Biochemist: A tyrosine on a strand of SecB, the preprotein translocase subunit, meets all three CDR loops of this nanobody.

The target sequence is: MDKSKQPGIRFDGIILAEENFWRDYSIPKDSKIDLHFSAENHIEGKKATVEVTSYLRLIYEEKEVLKLESKFVGFFSEIEGQENMNIEDYIKNNSVALIFPYIREHIHMITAKSGIKPIMLPPINLRAMLNTEKDKPVVK

The starting binder is: QLQLVESGGGLVQAGGSMRLSCAASGTVSPPYWGWHRQAPGKQRELVAKIEFSSTEYDDSVKGRFTISRDNTKNTVYLQMNSLKVEDTAVYYCAAERSMFKKKLYWGQGTQVTVSS

Predicted starting complex, target first:
């Protein structure tokens, strides 16, 4: 009966739900990389969906020269008869880390296909970034 | 569809401080946030914005106002210090959720009144 380390949550699958890409015909090598992620969770009973959208752009002299916007959706459910952790806490702490490898591979593949030096995201702890990203009160 | 709800406005004396908040509901955290304001009889003007990791400010508020965000709460903030009577306006939160679909989503606005 003791499953103290087992989450009781199954990762049921992942899809690429939406994809938008554009690049200029000329992309200077000193273009700046801007990267942003957003996430939205929907919990209904014993099931959850997690949408993670990646936003990637290259900027040269304040103009966008490449844009890639991709939405991935992860599906999760509680394992019947065993619930060591509620699904809301599990999703909050774990779901983005499970989805991020798909985003990393997708960005690498699309940028390589588009004819630029492929962009490979480092193994970033996105959960820590999202959980530790706080509002910055103005010091004055 | 993206709904934005501002809060934190009110009455404050000149020289005082106030923090506005704007929460987005039902969607992903957008990469673009802005605070705008509209004084009586004037056009709505941009006060501060965040684009990805970059922030920009109108010259009239530089050094006094700070925009920030918390992606885990899908919320943007405007910290307003050293307030002046001319800062009196309705403040609106704005967001863009896509780099491709150029549509600004607007909050309902919150009144900020700075008394002398």
């Amino acid at each position: 009966m003791d499953k103290s380390k087992q989450p009781g949550i199954r990762f049921d699958g992942i899809i690429l739900a939406e994809e938008n890409f554009w690049r200029d015909y000329s992309i200077p090598k000193d273009s700046k990389i801007d990267l942003h992620f957003s996430a939205e969770n929907h919990i209904e009973g014993k099931k959850a969906t997690v949408e993670v959208t990646s936003y990637l752009r290259l900027i040269y002299e304040e103009k966008e020269v490449l844009k890639l916007e991709s939405k991935f959706v992860g599906f999760f459910s509680e394992i019947e008869g065993q619930e060591n952790m509620n699904i809301e806490d599990y999703i909050k702490n774990n779901s983005v880390a499970l989805i991020f490898p798909y985003i990393r591979e997708h960005i690498h593949m699309i940028t390589a296909k588009s004819g630029i030096k492929p962009i490979m995201l480092p193994p970033i702890n996105l959960r820590a970034m999202l959980n530790t990203e706080k509002d910055k009160p103005v010091v004055k | 569809q993206l709904q934005l709800v501002e809060s934190g406005g009110g009455l404050v004396q000149a020289g005082g401080s106030m923090r506005l908040s704007c929460a987005a509901s039902g969607t992903v955290s957008p990469p673009y946030w802005g605070w705008h304001r509209q004084a009586p009889g004037k056009q709505r003007e941009l006060v501060a914005k965040i684009e990805f990791s970059s922030t920009e400010y109108d010259d009239s508020v530089k050094g006094r106002f700070t925009i920030s965000r918390d992606n885990t709460k899908n919320t943007v903030y405007l910290q307003m210090n050293s307030l002046k009577v001319e800062d009196t306006a309705v403040y609106y939160c704005a967001a863009e959720r896509s780099m491709f679909k150029k549509k600004l989503y607007w909050g309902q606005g919150t009144q900020v009144t700075v008394s002398s």

How do they fit together?

Structural biologist: Numbering sequentially along each chain, without an antibody scheme, that tyrosine is target Y55. CDR1 also touches target H36, CDR2 reaches R57, and CDR3 runs along K67 and E69. All structures and outcomes here are computed, with no experimental check.

Biochemist: The first trial is P30A+P31L in CDR1. Binder P30 grazes target H36, while P31 rests against H36 and Y55. What happens?

Structural biologist: By the model, it is less likely to bind than the parent, meaning the best design so far. L31 keeps only Y55, and the binder shifts, trading several polar contacts for new framework ones. The prolines may hold the loop's shape.

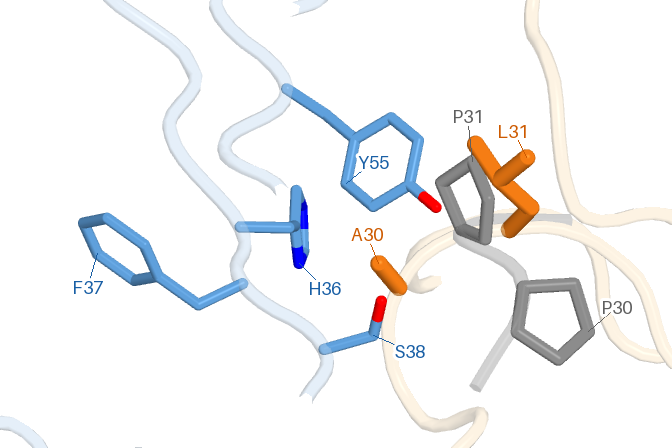
P30A+P31L with target H36, F37, S38 and Y55, showing old side chains in gray, new in orange and target residues in blue. Each close-up shows one of several predicted models, with close polar atoms joined by dashes; the text goes by what most predictions agree on, which may be fewer bonds.

Biochemist: And M99V in CDR3? The methionine touches target Y55, L56 and K67 through E69, with backbone hydrogen bonds to K67 and E69.

Structural biologist: Binding becomes far less likely in the model. No reliable pose emerges, but valine may be too short, or its branching near the backbone awkward.

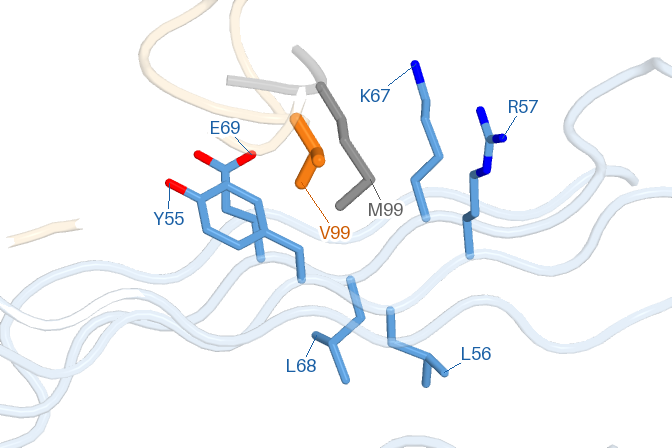
M99V overlaid on the parent's pose, with target Y55, K67 and E69.

Biochemist: What about F52Y in CDR2, where the ring lies against target D34, L35, H36, Y55 and R57?

Structural biologist: The model makes it far less likely to bind and cannot place it with confidence. Perhaps the site has no room for the added hydroxyl.

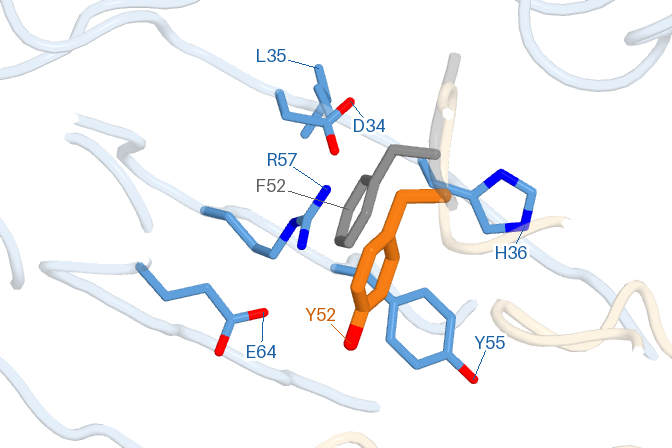
F52Y with target D34, L35, H36, Y55 and R57.

Biochemist: P31G+S98Y replaces the proline on target H36 and Y55, and a serine hydrogen-bonded to target E69. The result?

Structural biologist: Far less likely to bind, by the model, with no dependable pose. Glycine could loosen CDR1, or tyrosine could crowd CDR3.

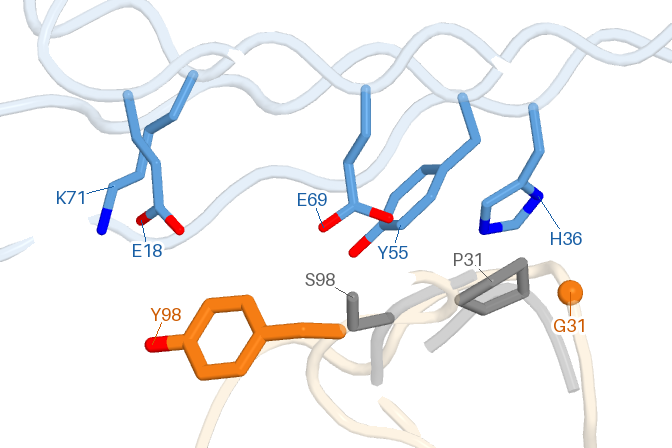
P31G+S98Y overlaid on the parent's pose, with target H36, Y55 and E69.

Biochemist: How does R97Y+M99Y fare? Binder R97 makes a backbone hydrogen bond to target Y55, which M99 also touches.

Structural biologist: This pair is predicted to be much less likely to bind. Its placement is uncertain; two rings may be too bulky here, though neither can be blamed alone.

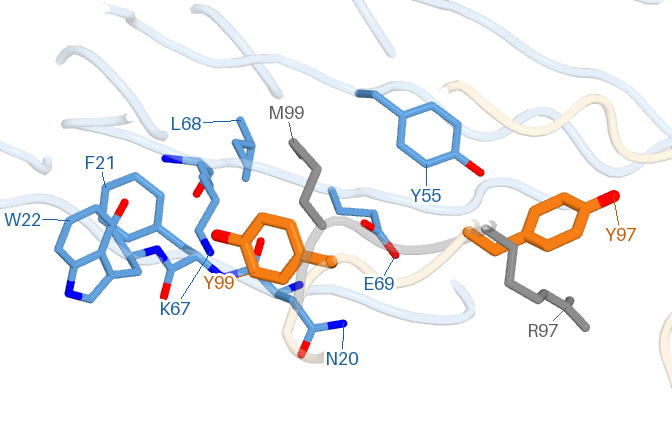
R97Y+M99Y overlaid on the parent's pose, with target W22, Y55 and K67.

Biochemist: Binder K102 sits near target K67, another positive charge. What does K102W do?

Structural biologist: It leaves the binder far less likely to bind, by the model. Removing a possible repulsion is not enough, and without a trustworthy pose the contacts offer no explanation.

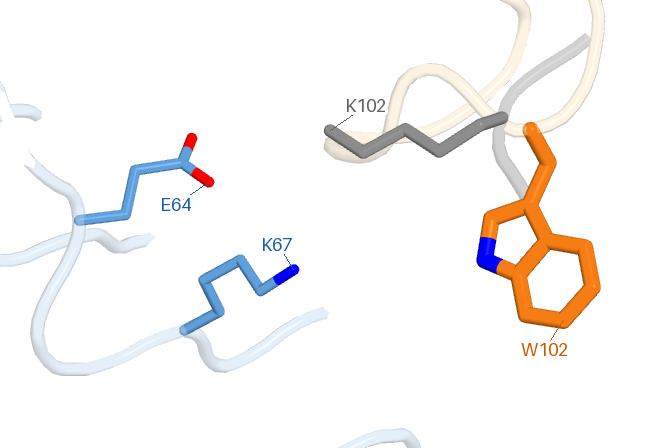
K102W overlaid on the parent's pose, with target E64 and K67.

Biochemist: And G26S+F52Y? Binder G26 has no steady contact, while F52 sits by target H36, Y55 and R57.

Structural biologist: Predicted binding is again far less likely, with the pose unresolved. F52Y does that alone, so this says little about G26S.

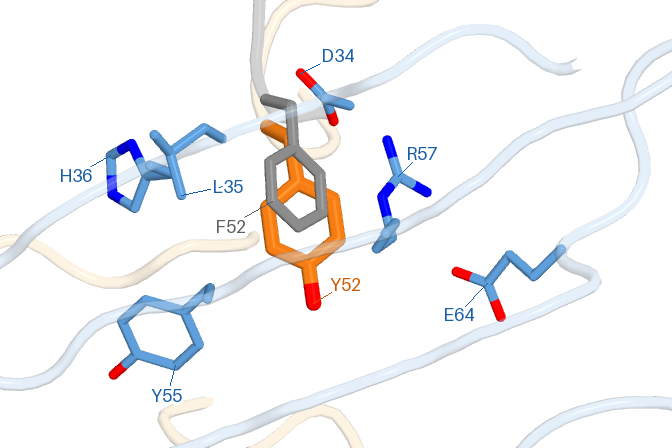
F52Y with target D34, H36, Y55, R57 and E64.

Biochemist: P31E puts a charge where proline meets target H36 and Y55. What follows?

Structural biologist: A design far less likely to bind, according to the model. It finds no clear pose, and a carboxylate probably suits those rings less than compact proline does.

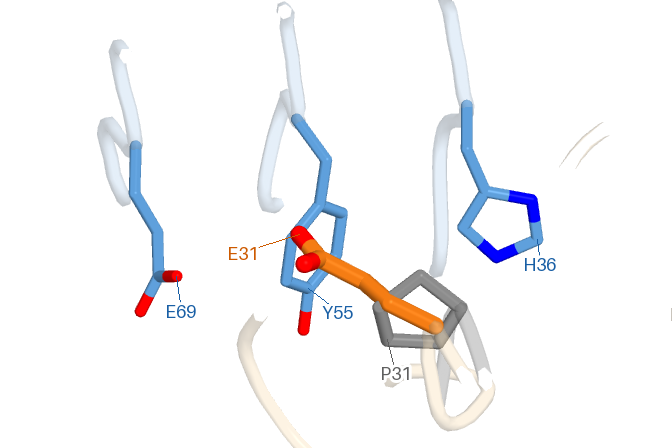
P31E overlaid on the parent's pose, with target H36, Y55 and E69.

Biochemist: What of M99T+F100Q? Binder M99 lies by target Y55 and K67, and F100 against target N20, F21, W22, K67 and E69.

Structural biologist: The model rates binding far less likely and settles on no arrangement. Making both side chains polar plausibly sacrifices hydrophobic packing.

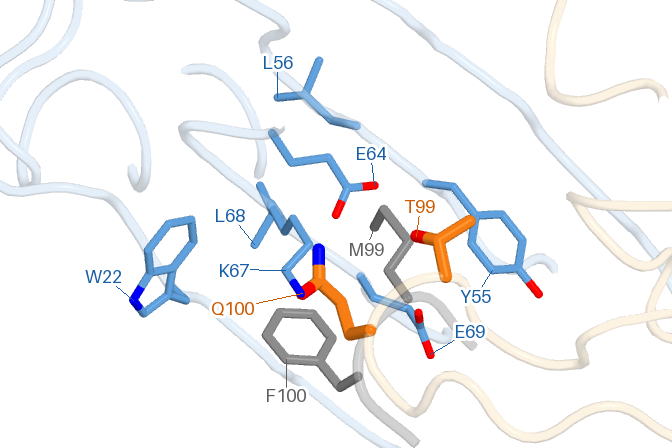
M99T+F100Q overlaid on the parent's pose, with target W22, Y55, K67 and E69.

Biochemist: F52S removes the ring spanning target D34 through H36, Y55 and R57. How does that go?

Structural biologist: It is less likely to bind, by the model. Binder S52 and S53 both hydrogen-bond to target D34, but apparently cannot make up for the ring's lost packing.

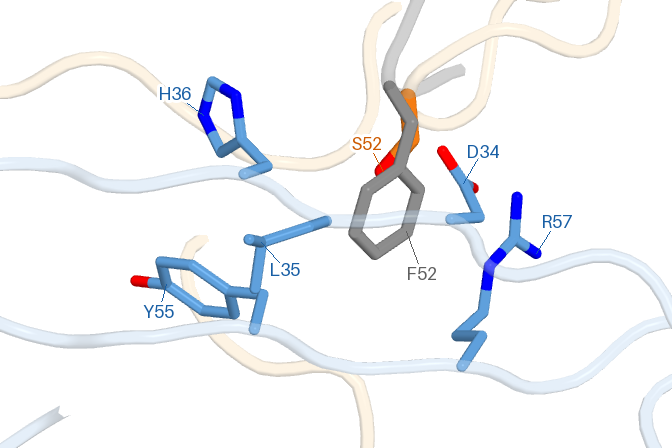
F52S with target D34, L35, H36, Y55 and R57.

Biochemist: And M99W, enlarging the residue against target Y55, L56 and K67 through E69?

Structural biologist: That comes out far less likely to bind, with no credible modelled pose. The indole may be too large to let the backbone hydrogen bonds form.

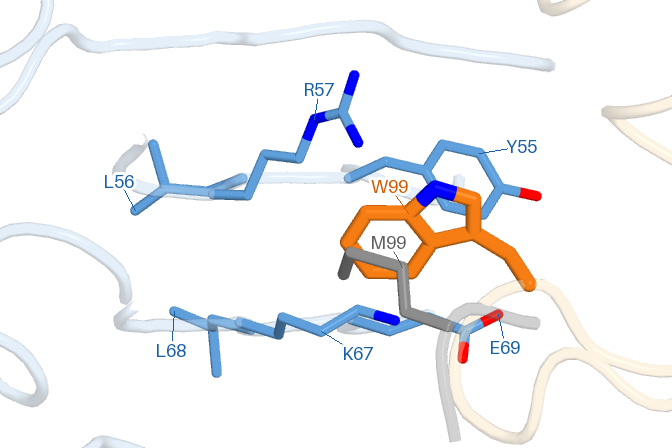
M99W with target Y55, L56, K67 and E69.

Biochemist: V28G+M99L changes that same methionine, plus a CDR1 valine resting on target E40. What happens?

Structural biologist: The model finds it more likely to bind, so it becomes the parent. G28 only brushes target S38, A39 and E40. L99 keeps its packing against target Y55 and K67 and both backbone bonds. Leucine may fit neatly, or glycine may relax CDR1; the trial cannot separate them.

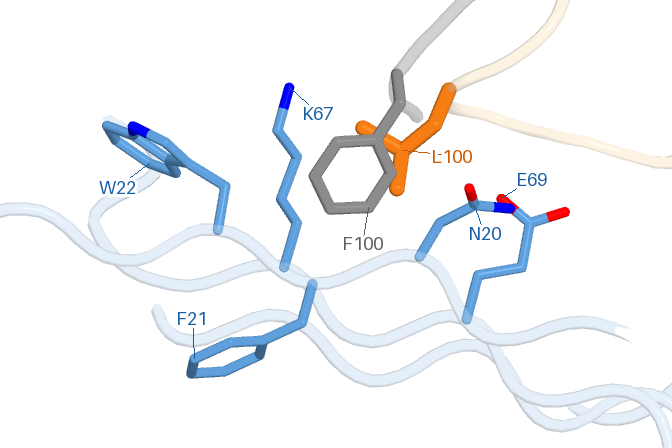
F100L with target N20, F21, W22, K67 and E69.

Biochemist: I skipped a trial that comes just before that one: V28T+F100L, made from the starting binder. There V28 touches target E40, and F100 the patch around target W22. How does it compare with the start?

Structural biologist: It is far less likely to bind, by the model, and has no reliable pose. Leucine may cover that patch poorly, though threonine could also contribute. So V28G+M99L is the pair carried forward.

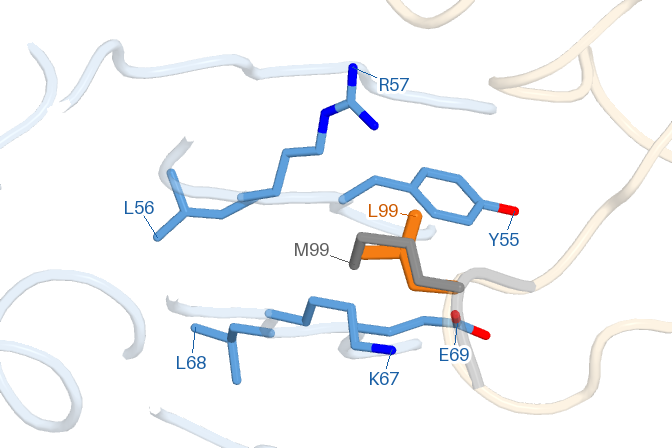
M99L with target Y55, L56, K67 and E69.

Biochemist: On that parent, what does P31V do to the proline's contact with target H36 and Y55?

Structural biologist: Binding is predicted to be far less likely. V31 touches only Y55, the pose moves, and binder S29 loses its backbone bonds to target H36 and S38. This again suggests that proline shapes the loop.

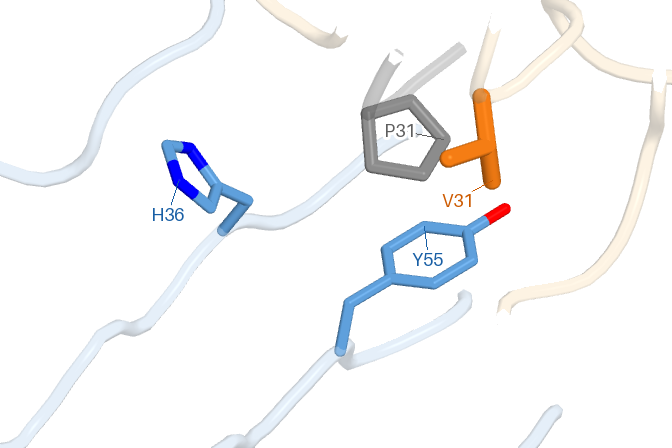
P31V with target H36 and Y55.

Biochemist: And F52M, replacing the ring on target D34 through H36, Y55 and R57?

Structural biologist: More likely to bind, by the model, and it joins the parent. M52 keeps those contacts and adds target L56. Binder E51 gains a backbone bond to target R57 and binder S53 bonds to target D34, although L99 stops packing against K67. A flexible hydrophobic chain may let CDR2 settle closer.

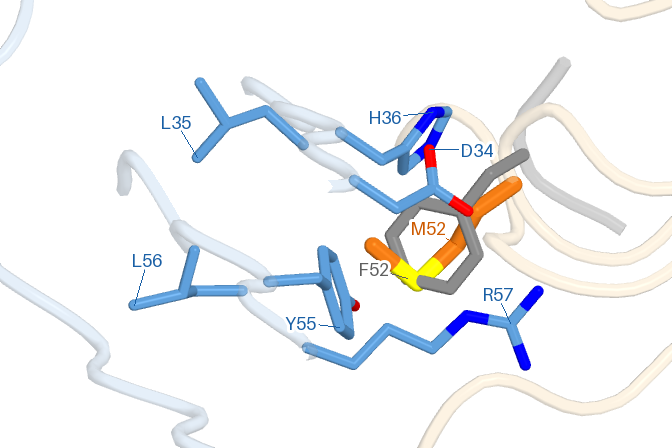
F52M with target D34, L35, H36, Y55, L56 and R57.

Biochemist: Binder G28 skims target S38, A39 and E40. What about G28D?

Structural biologist: The model judges it far less likely to bind. D28 finds no steady partner, and the binder shifts, losing CDR1 backbone bonds to target S38 and H36. Repulsion from target E40 or lost glycine flexibility could be responsible.

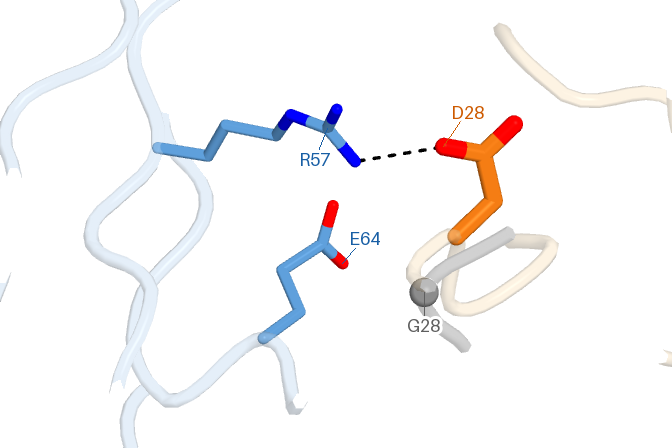
G28D with the parent overlaid on the new pose, and target R57 and E64.

Biochemist: S54L replaces a CDR2 serine hydrogen-bonded to target R57. The outcome?

Structural biologist: It is about as likely to bind in the model, so the parent stays. L54 leans on target I59, perhaps offsetting the lost hydrogen bond.

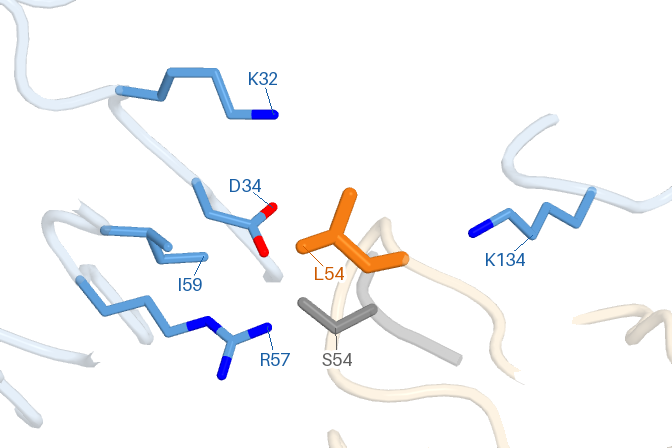
S54L with target D34, R57 and I59.

Biochemist: And G28I+S29T? Binder G28 lightly touches target S38 through E40, while S29 hydrogen-bonds to target H36 and S38.

Structural biologist: That pair is less likely to bind, by the model. I28 rests on target E40. T29 keeps the backbone bonds, but its side chain bonds to the backbone of target F37 instead of to H36. Either branched residue might constrain the loop.

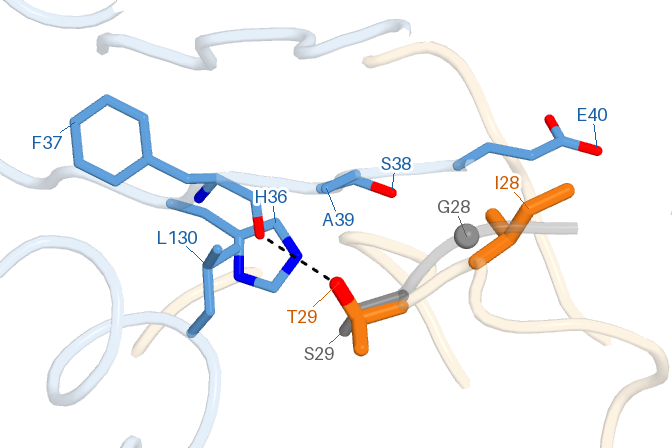
G28I+S29T with target H36, F37, S38 and E40.

Biochemist: Which design is best overall?

Structural biologist: V28G+F52M+M99L, which has a confidently predicted interface and, by the model, is far more likely to bind than the start.

Its sequence is: QLQLVESGGGLVQAGGSMRLSCAASGTGSPPYWGWHRQAPGKQRELVAKIEMSSTEYDDSVKGRFTISRDNTKNTVYLQMNSLKVEDTAVYYCAAERSLFKKKLYWGQGTQVTVSS

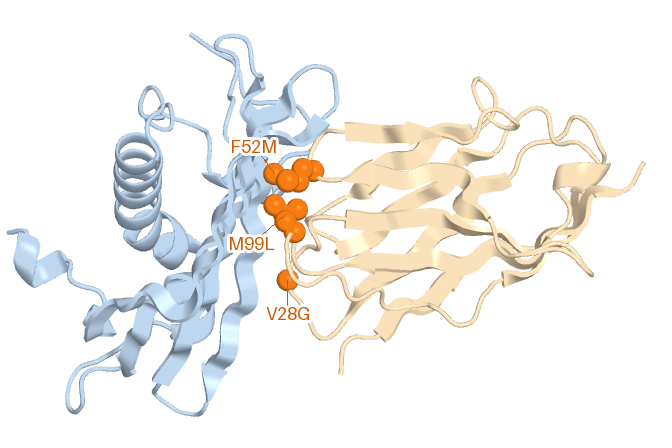
The whole final complex, with the target pale blue, the binder pale orange and side chains differing from the start as orange spheres.

Biochemist: So what does this target want from a binder?

Structural biologist: The predictions favor backbone hydrogen bonds to its strands, at target H36, S38, K67 and E69, with moderately sized hydrophobic side chains around target Y55.

On the binder, that means proline at 31 and methionine at 52, where phenylalanine comes second and serine and especially tyrosine fare worse. Position 99 suits leucine or methionine, rather than valine or tryptophan. Keep F100 against target W22 and its neighbors, although it is only varied alongside other mutations.

The predictions also favor glycine at 28, at least together with L99, and disfavor aspartate there. Position 54 accepts serine or leucine, while K102 is better kept than swapped for tryptophan, despite the like charge nearby.